The target was aspartate 1-decarboxylase from Desulfovibrio.

Target sequence: MERKEVTHMLVGVQPQGQGTIRVVGAKLHGIVVTESKLNYHGSITIDTDILEAARLLPLEYVYIWNKHSGSRIETYVLPGPRGSGVVCLNGAAARTCQVGDEIIVASSREIPVSDYHDGFSCRVLTFDQSGELPNRVAEKLEYRVAAKDDGTEFVIMDMATGQEWIG

Starting minibinder sequence: GLEELLLERLEELKEELKNLMGFKLKIKAEPFEPNILGIKVKNENLDTSRLFLINLRKIKSKKDVDAAVAKQKQKIKAWVEKKAEEANQ

Predicted structure:
Amino acid sequence: MERKEVTHMLVGVQPQGQGTIRVVGAKLHGIVVTESKLNYHGSITIDTDILEAARLLPLEYVYIWNKHSGSRIETYVLPGPRGSGVVCLNGAAARTCQVGDEIIVASSREIPVSDYHDGFSCRVLTFDQSGELPNRVAEKLEYRVAAKDDGTEFVIMDMATGQEWIG
Amino acid sequence: GLEELLLERLEELKEELKNLMGFKLKIKAEPFEPNILGIKVKNENLDTSRLFLINLRKIKSKKDVDAAVAKQKQKIKAWVEKKAEEANQ
Repeated sequence: MERKEVTHMLVGVQPQGQGTIRVVGAKLHGIVVTESKLNYHGSITIDTDILEAARLLPLEYVYIWNKHSGSRIETYVLPGPRGSGVVCLNGAAARTCQVGDEIIVASSREIPVSDYHDGFSCRVLTFDQSGELPNRVAEKLEYRVAAKDDGTEFVIMDMATGQEWIG
Repeated sequence: GLEELLLERLEELKEELKNLMGFKLKIKAEPFEPNILGIKVKNENLDTSRLFLINLRKIKSKKDVDAAVAKQKQKIKAWVEKKAEEANQ
């Protein structure tokens, strides 16, 4: 019934080398499409407060996974009105996602291996749909990694409590 | 009960708003989450759609039904006005 996430683990590999590594930058888990505009340039417009909570940048490319249709698309982010809860799919993306669909939005970033080694985190947001506006941020999580002794430490922190997330 | 009255008033609203500001609107009300009613509005002329929500836990009287419907009517009209302005640039 209920699935528990691993929230703290030492993974027995360490970051190596001088190059870059591709990682998750931010993730919006279970956000709902609130609007669509078929006749527009391809993009996804997201409430600016949500972008700030996730540390998503305007014009940053994101992947969108539609749990209802199984589709996966890539587009870029535009800021939407603060406090609106807006998630609007514009252009061709609007053909693959319907208003009311639950989606996952995730960015990727290439960072130096040294940044990963010294400590990297991404923001993961979950959402509450029980109010009068959709997409109220429920949890603001940080997935943290850093090199430790014999491996890579992975920790999920709940930013509201300062404690490990109880998933 | 109150939910039946709400649905009845929303059907009246659907008829009232089906042609608004020169746009043809398709409006459907359906369950969205427990205790949340979703109103999906599609502007057929512009191929745009938007979701509006009613929190059913806040509906305790006939006065609450009337207030919820009036609130949604105002939100839908505002959304359509914004789309009309965007279409005219």

All structures and mutation effects were computed, and none was measured in an experiment.

Mutant 1 was L53Q/K71R. In the binder, L53 on strand 3 lay against target P134, and K71 on helix 2 formed a salt bridge with target E132. The pair scored below the starting design, which remained the current lead. R71 kept the bridge, while Q53 still touched P134 and hydrogen-bonded to the target backbone at Q129 and G131. Those bonds may not have repaid the cost of desolvating an amide, though neither mutation was tested alone.

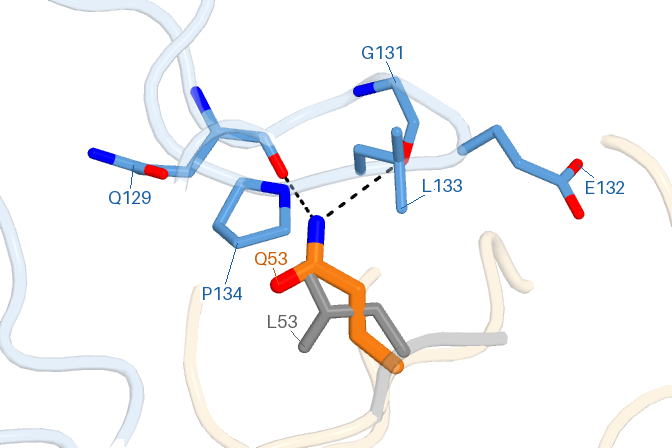
L53Q near target Q129, G131 and P134, with the old side chain gray, the new one orange and target residues blue. These views use one predicted model apiece and draw its polar contacts as dashes; the discussion ignores those that don't recur across predictions.

Mutant 2, K58R, changed a loop lysine that only grazed target E132. It was predicted to be neutral and was not kept. R58 made no lasting target contact, which probably left this conservative swap little to affect.

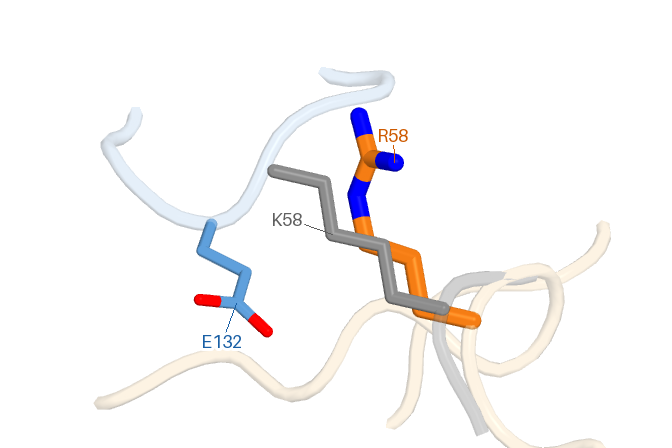
K58R beside target E132.

Mutant 3 carried N55Y on strand 3, where asparagine had brushed target S130 and E132. The modelled interaction got weaker. Y55 rested against target G131 and E132 and hydrogen-bonded to the G131 backbone, but binder I36 lost target S130 and binder K71 lost its salt bridge. The bulky ring seemingly made room at its neighbours' expense.

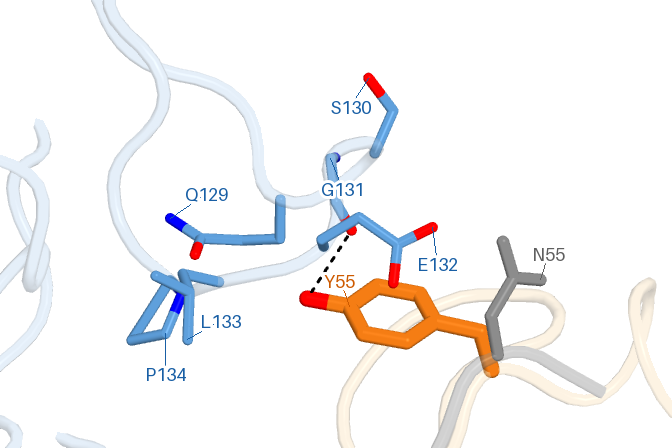
N55Y with the target loop from Q129 to P134.

Mutant 4 was K40I/L51W. K40 on strand 2 touched target V99 and hydrogen-bonded to its backbone, while L51 on strand 3 paired backbone to backbone with target T34. The mutant scored far below the current lead. It could not be placed reliably on the target, so its contacts were unknown. Losing the lysine's hydrogen bond or crowding the interface with tryptophan could each have been responsible.

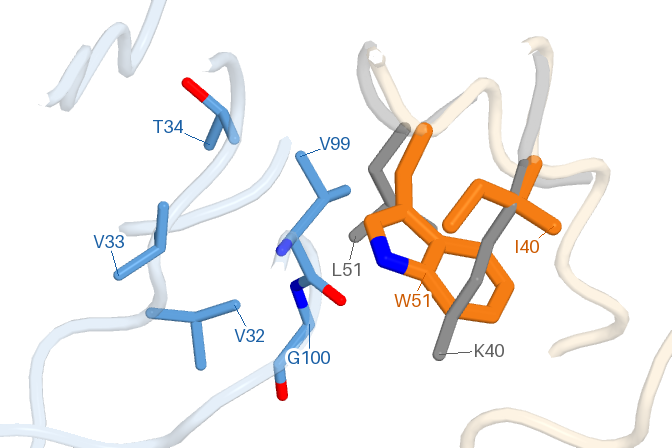
K40I/L51W overlaid on the current lead's pose, near target T34 and V99.

In mutant 5, F32I/D47I, the original F32 on strand 1 covered target V32 and G100, and D47 on strand 3 touched target L38 and paired with its backbone. Predicted affinity was essentially unchanged, and the current lead stayed. I32 barely reached the target and binder I36 lost target S130, but binder T48 gained a hydrogen bond to the target S36 backbone. I47 kept both L38 contacts, plausibly because backbone pairing needs no particular side chain there.

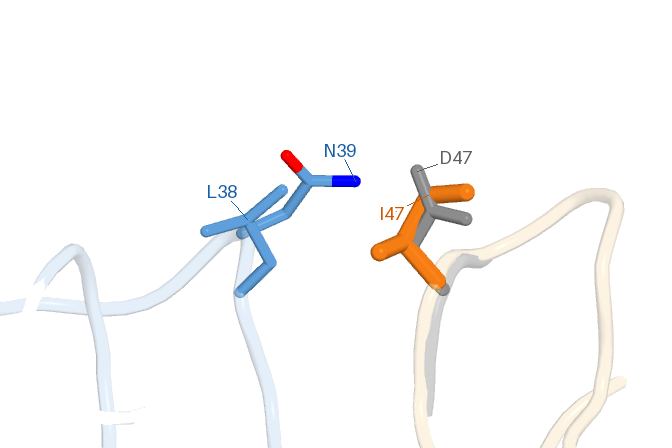
D47I beside target L38 and N39.

Mutant 6, E33S/R50Q, replaced a strand 1 glutamate resting on target Q129 and a strand 3 arginine lying against target E35. It scored level with the current lead and was set aside. S33 and Q50 hydrogen-bonded to the target backbone at Q129 and T34, respectively, and binder I36 reached target G131. Binder W79 lost its hydrogen bond to E35, so gains and losses may have cancelled.

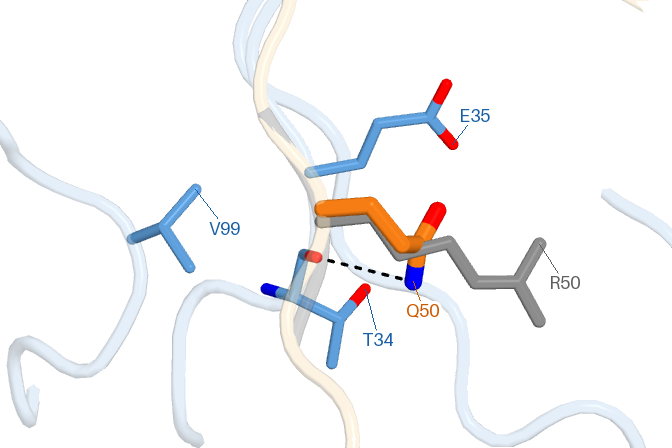
R50Q with target T34, E35 and V99.

Mutant 7, F32W, enlarged the ring that sat on target V32 and G100. It underperformed in silico. W32 touched the same residues and binder I36 gained target G131, so the contacts did not explain the decline.

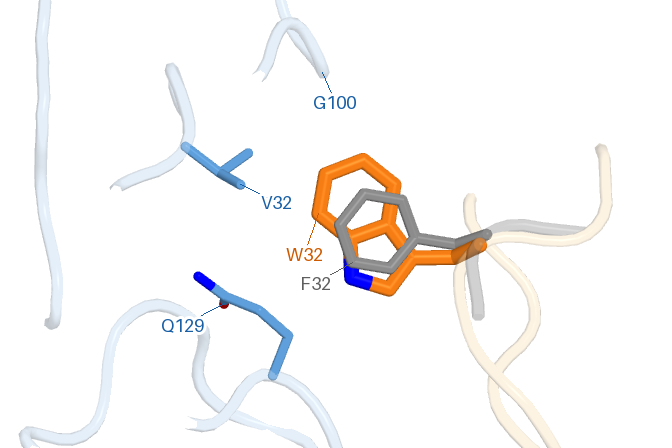
F32W with target V32, G100 and Q129.

Mutant 8, K40R/L51V, altered the residues hydrogen-bonded to target V99 and T34. It was expected to reduce affinity sharply, and no trustworthy bound arrangement emerged. Since charge and hydrophobicity were preserved, side-chain shape probably mattered at one or both positions.

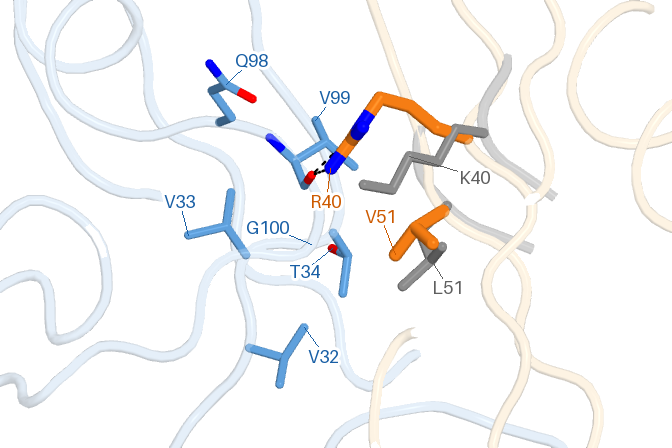
K40R/L51V near target T34, Q98 and V99.

Mutant 9 was L53F/K58H, at the leucine touching target P134 and the lysine skimming target E132. The combination was predicted to be deleterious. F53 contacted target L133 as well as P134, and H58 remained marginal. The contacts offered no clear cause, although both mutants lacking L53 were consistent with a preference for leucine.

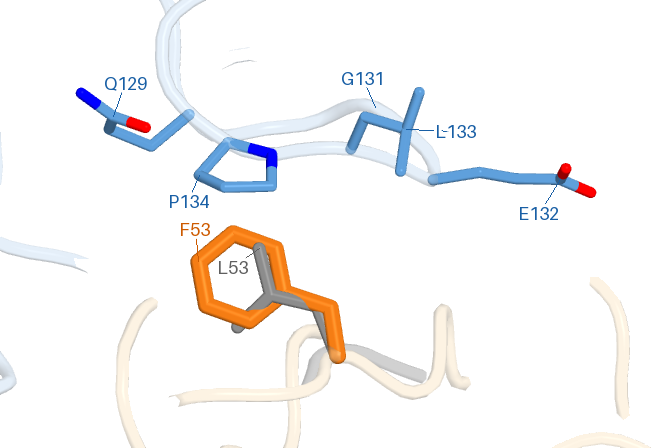
L53F beside target L133 and P134.

Mutant 10, S49A, removed a hydroxyl from strand 3, where serine paired with the backbone of target S36 and touched target V99. The modelled interaction got stronger, and this became the current lead. A49 kept the pairing without the V99 contact, and binder I36 gained target G131. A methyl group may have suited this spot better than a hydroxyl that had to shed water without gaining a partner.

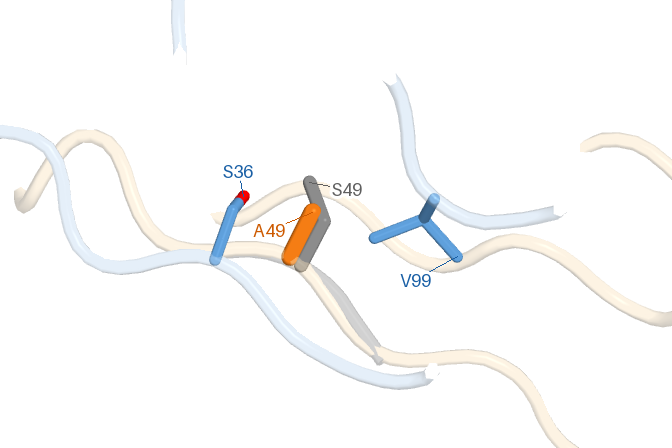
S49A with target S36 and V99.

Mutant 11, A49G/K58R, trimmed the new alanine opposite target S36 and changed the loop lysine near target E132. It scored below the current lead. G49 still paired with S36 and R58 formed a salt bridge with E132, but binder I36, L51 and N55 lost contacts with target G131, V99 and E132, respectively. As K58R had earlier been neutral, glycine was the likelier cause, perhaps by making the strand too flexible.

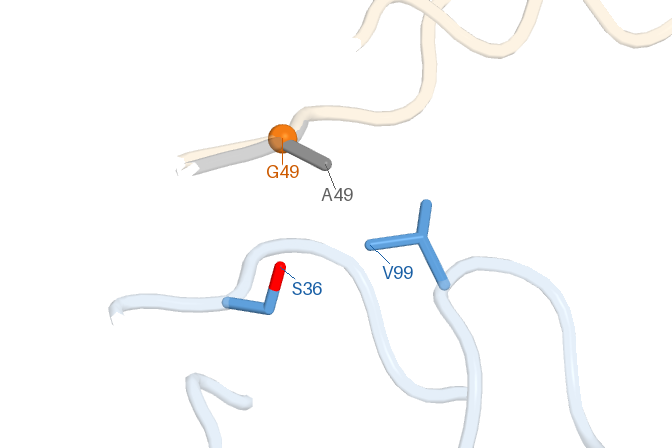
A49G with target S36 and V99.

Mutant 12 was L51K. In the current lead, L51 paired with the target T34 backbone and nestled against T34 and target V99. The mutation was predicted to be strongly deleterious, and the complex could not be modelled with confidence. The likely reason was that a charge had entered a snug site suited to a hydrophobic side chain.

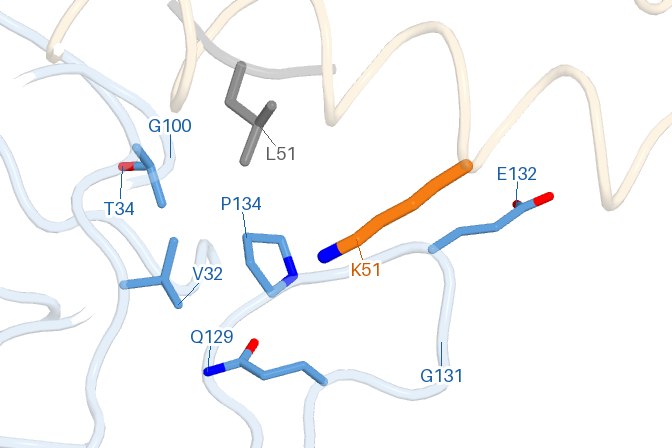
L51K overlaid on the current lead's pose, near target V32, T34 and G100.

Mutant 13, F32T/L51K, combined that lysine with replacement of the ring touching target V32. It underperformed badly in silico, again with no dependable placement. L51K alone had sufficed for such a drop, so the effect of F32T could not be read.

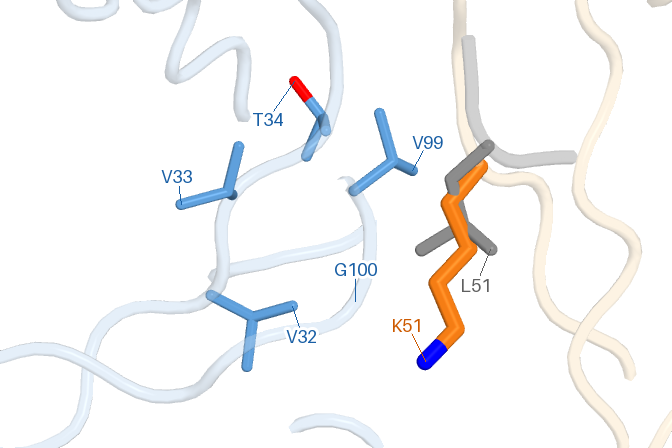
L51K near target V32, T34 and V99.

Mutant 14 was E33R/N55D. E33 leaned on target Q129, while N55 touched target E132 and hydrogen-bonded to it through the binder backbone. The pair was expected to enhance affinity and became the current lead. R33 kept Q129 and added a salt bridge to target E102, while D55 preserved the asparagine's contacts. Reversing the charge near E102 was a plausible explanation, but the two mutations were not separated.

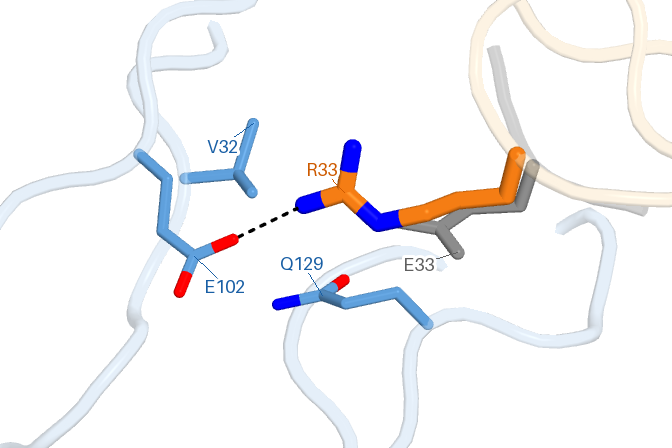
E33R with target V32, E102 and Q129.

Mutant 15 was L20F/K83D. Loop residue L20 had no stable target contact, and K83 on helix 2 bridged to target E35 but also sat near the positive target K37. This mutant outperformed the current lead in silico and replaced it. Neither new residue engaged the target steadily, though the backbone of binder L46 gained a hydrogen bond to target N39. Relief of repulsion may have outweighed the lost bridge, but a contribution from F20 could not be excluded.

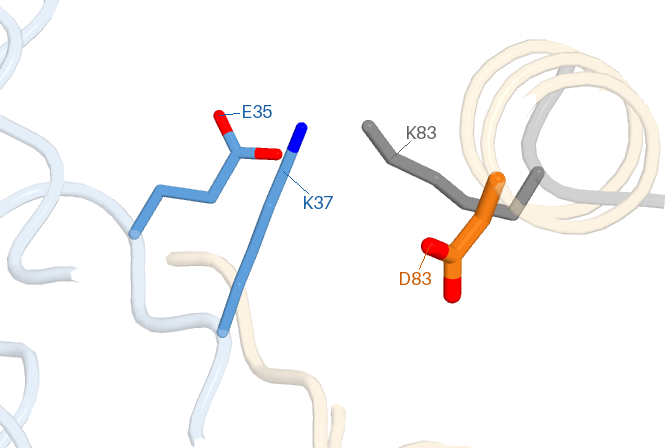
K83D with target E35 and K37.

Mutant 16, W79Y, changed the helix 2 tryptophan that hydrogen-bonded to target E35. The modelled interaction held steady, and the mutation was not adopted. Y79 made no persistent target contact, but binder R50 formed a salt bridge with E35, possibly compensating.

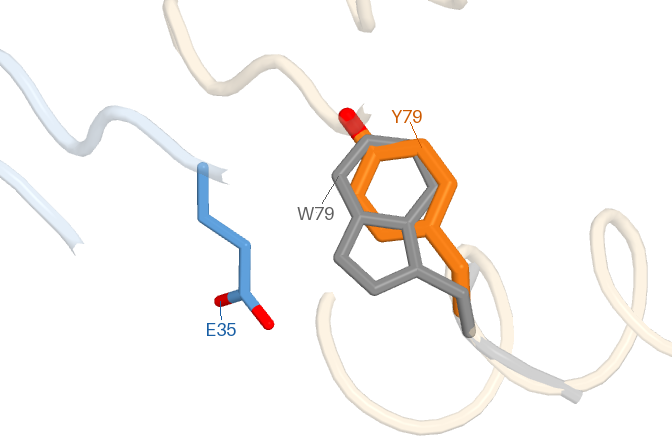
W79Y beside target E35.

Mutant 17, L46T/D55K, altered a loop residue and a strand 3 residue whose backbones hydrogen-bonded to target N39 and E132, respectively. It scored far below the current lead. T46 kept its bond, whereas K55 touched E132 without one and formed no salt bridge. Binder I36 and R57 also lost contacts with target G131 and S130. These losses suggested that lysine disturbed the fit against this target loop, although L46T may have contributed.

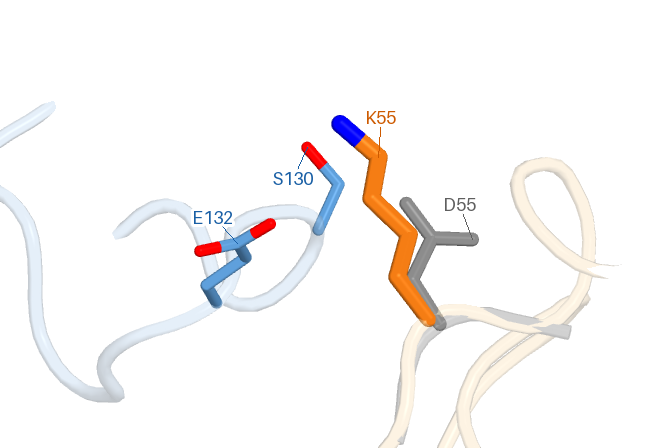
D55K with target S130 and E132.

The best design overall was mutant 15, carrying L20F/E33R/S49A/N55D/K83D. It scored far above the start, with a confidently predicted interface.

Final sequence: GLEELLLERLEELKEELKNFMGFKLKIKAEPFRPNILGIKVKNENLDTARLFLIDLRKIKSKKDVDAAVAKQKQKIKAWVEKDAEEANQ

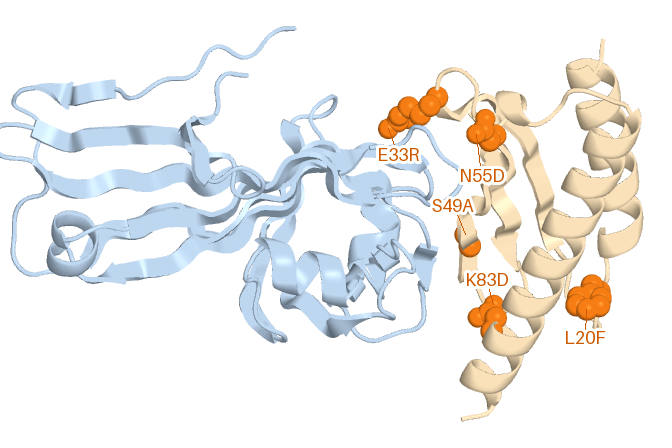
The final complex, with the target pale blue, the binder pale orange and side chains that differ from the start as orange spheres.

The predictions favored a binder whose strand 3 paired through positions 47, 49 and 51 with the backbone of target L38, S36 and T34. Leucine at 51 was the clearest side-chain requirement, and alanine was preferred to serine at 49, while 47 and 50 tolerated the substitutions tried. Around this strand, the best model placed binder F32 on target V32, binder K40 on target V99 and binder L53 on target P134.

At the edges, paired mutations suggested a preference for arginine at 33 near target E102, a compact residue such as aspartate at 55 against target E132, and no positive charge at 83 beside target K37. The predictions argued against lysine at 51, tryptophan at 32 and tyrosine at 55. Less directly, they disfavored glycine at 49, lysine at 55, replacing L53, and changing K40 and L51 together.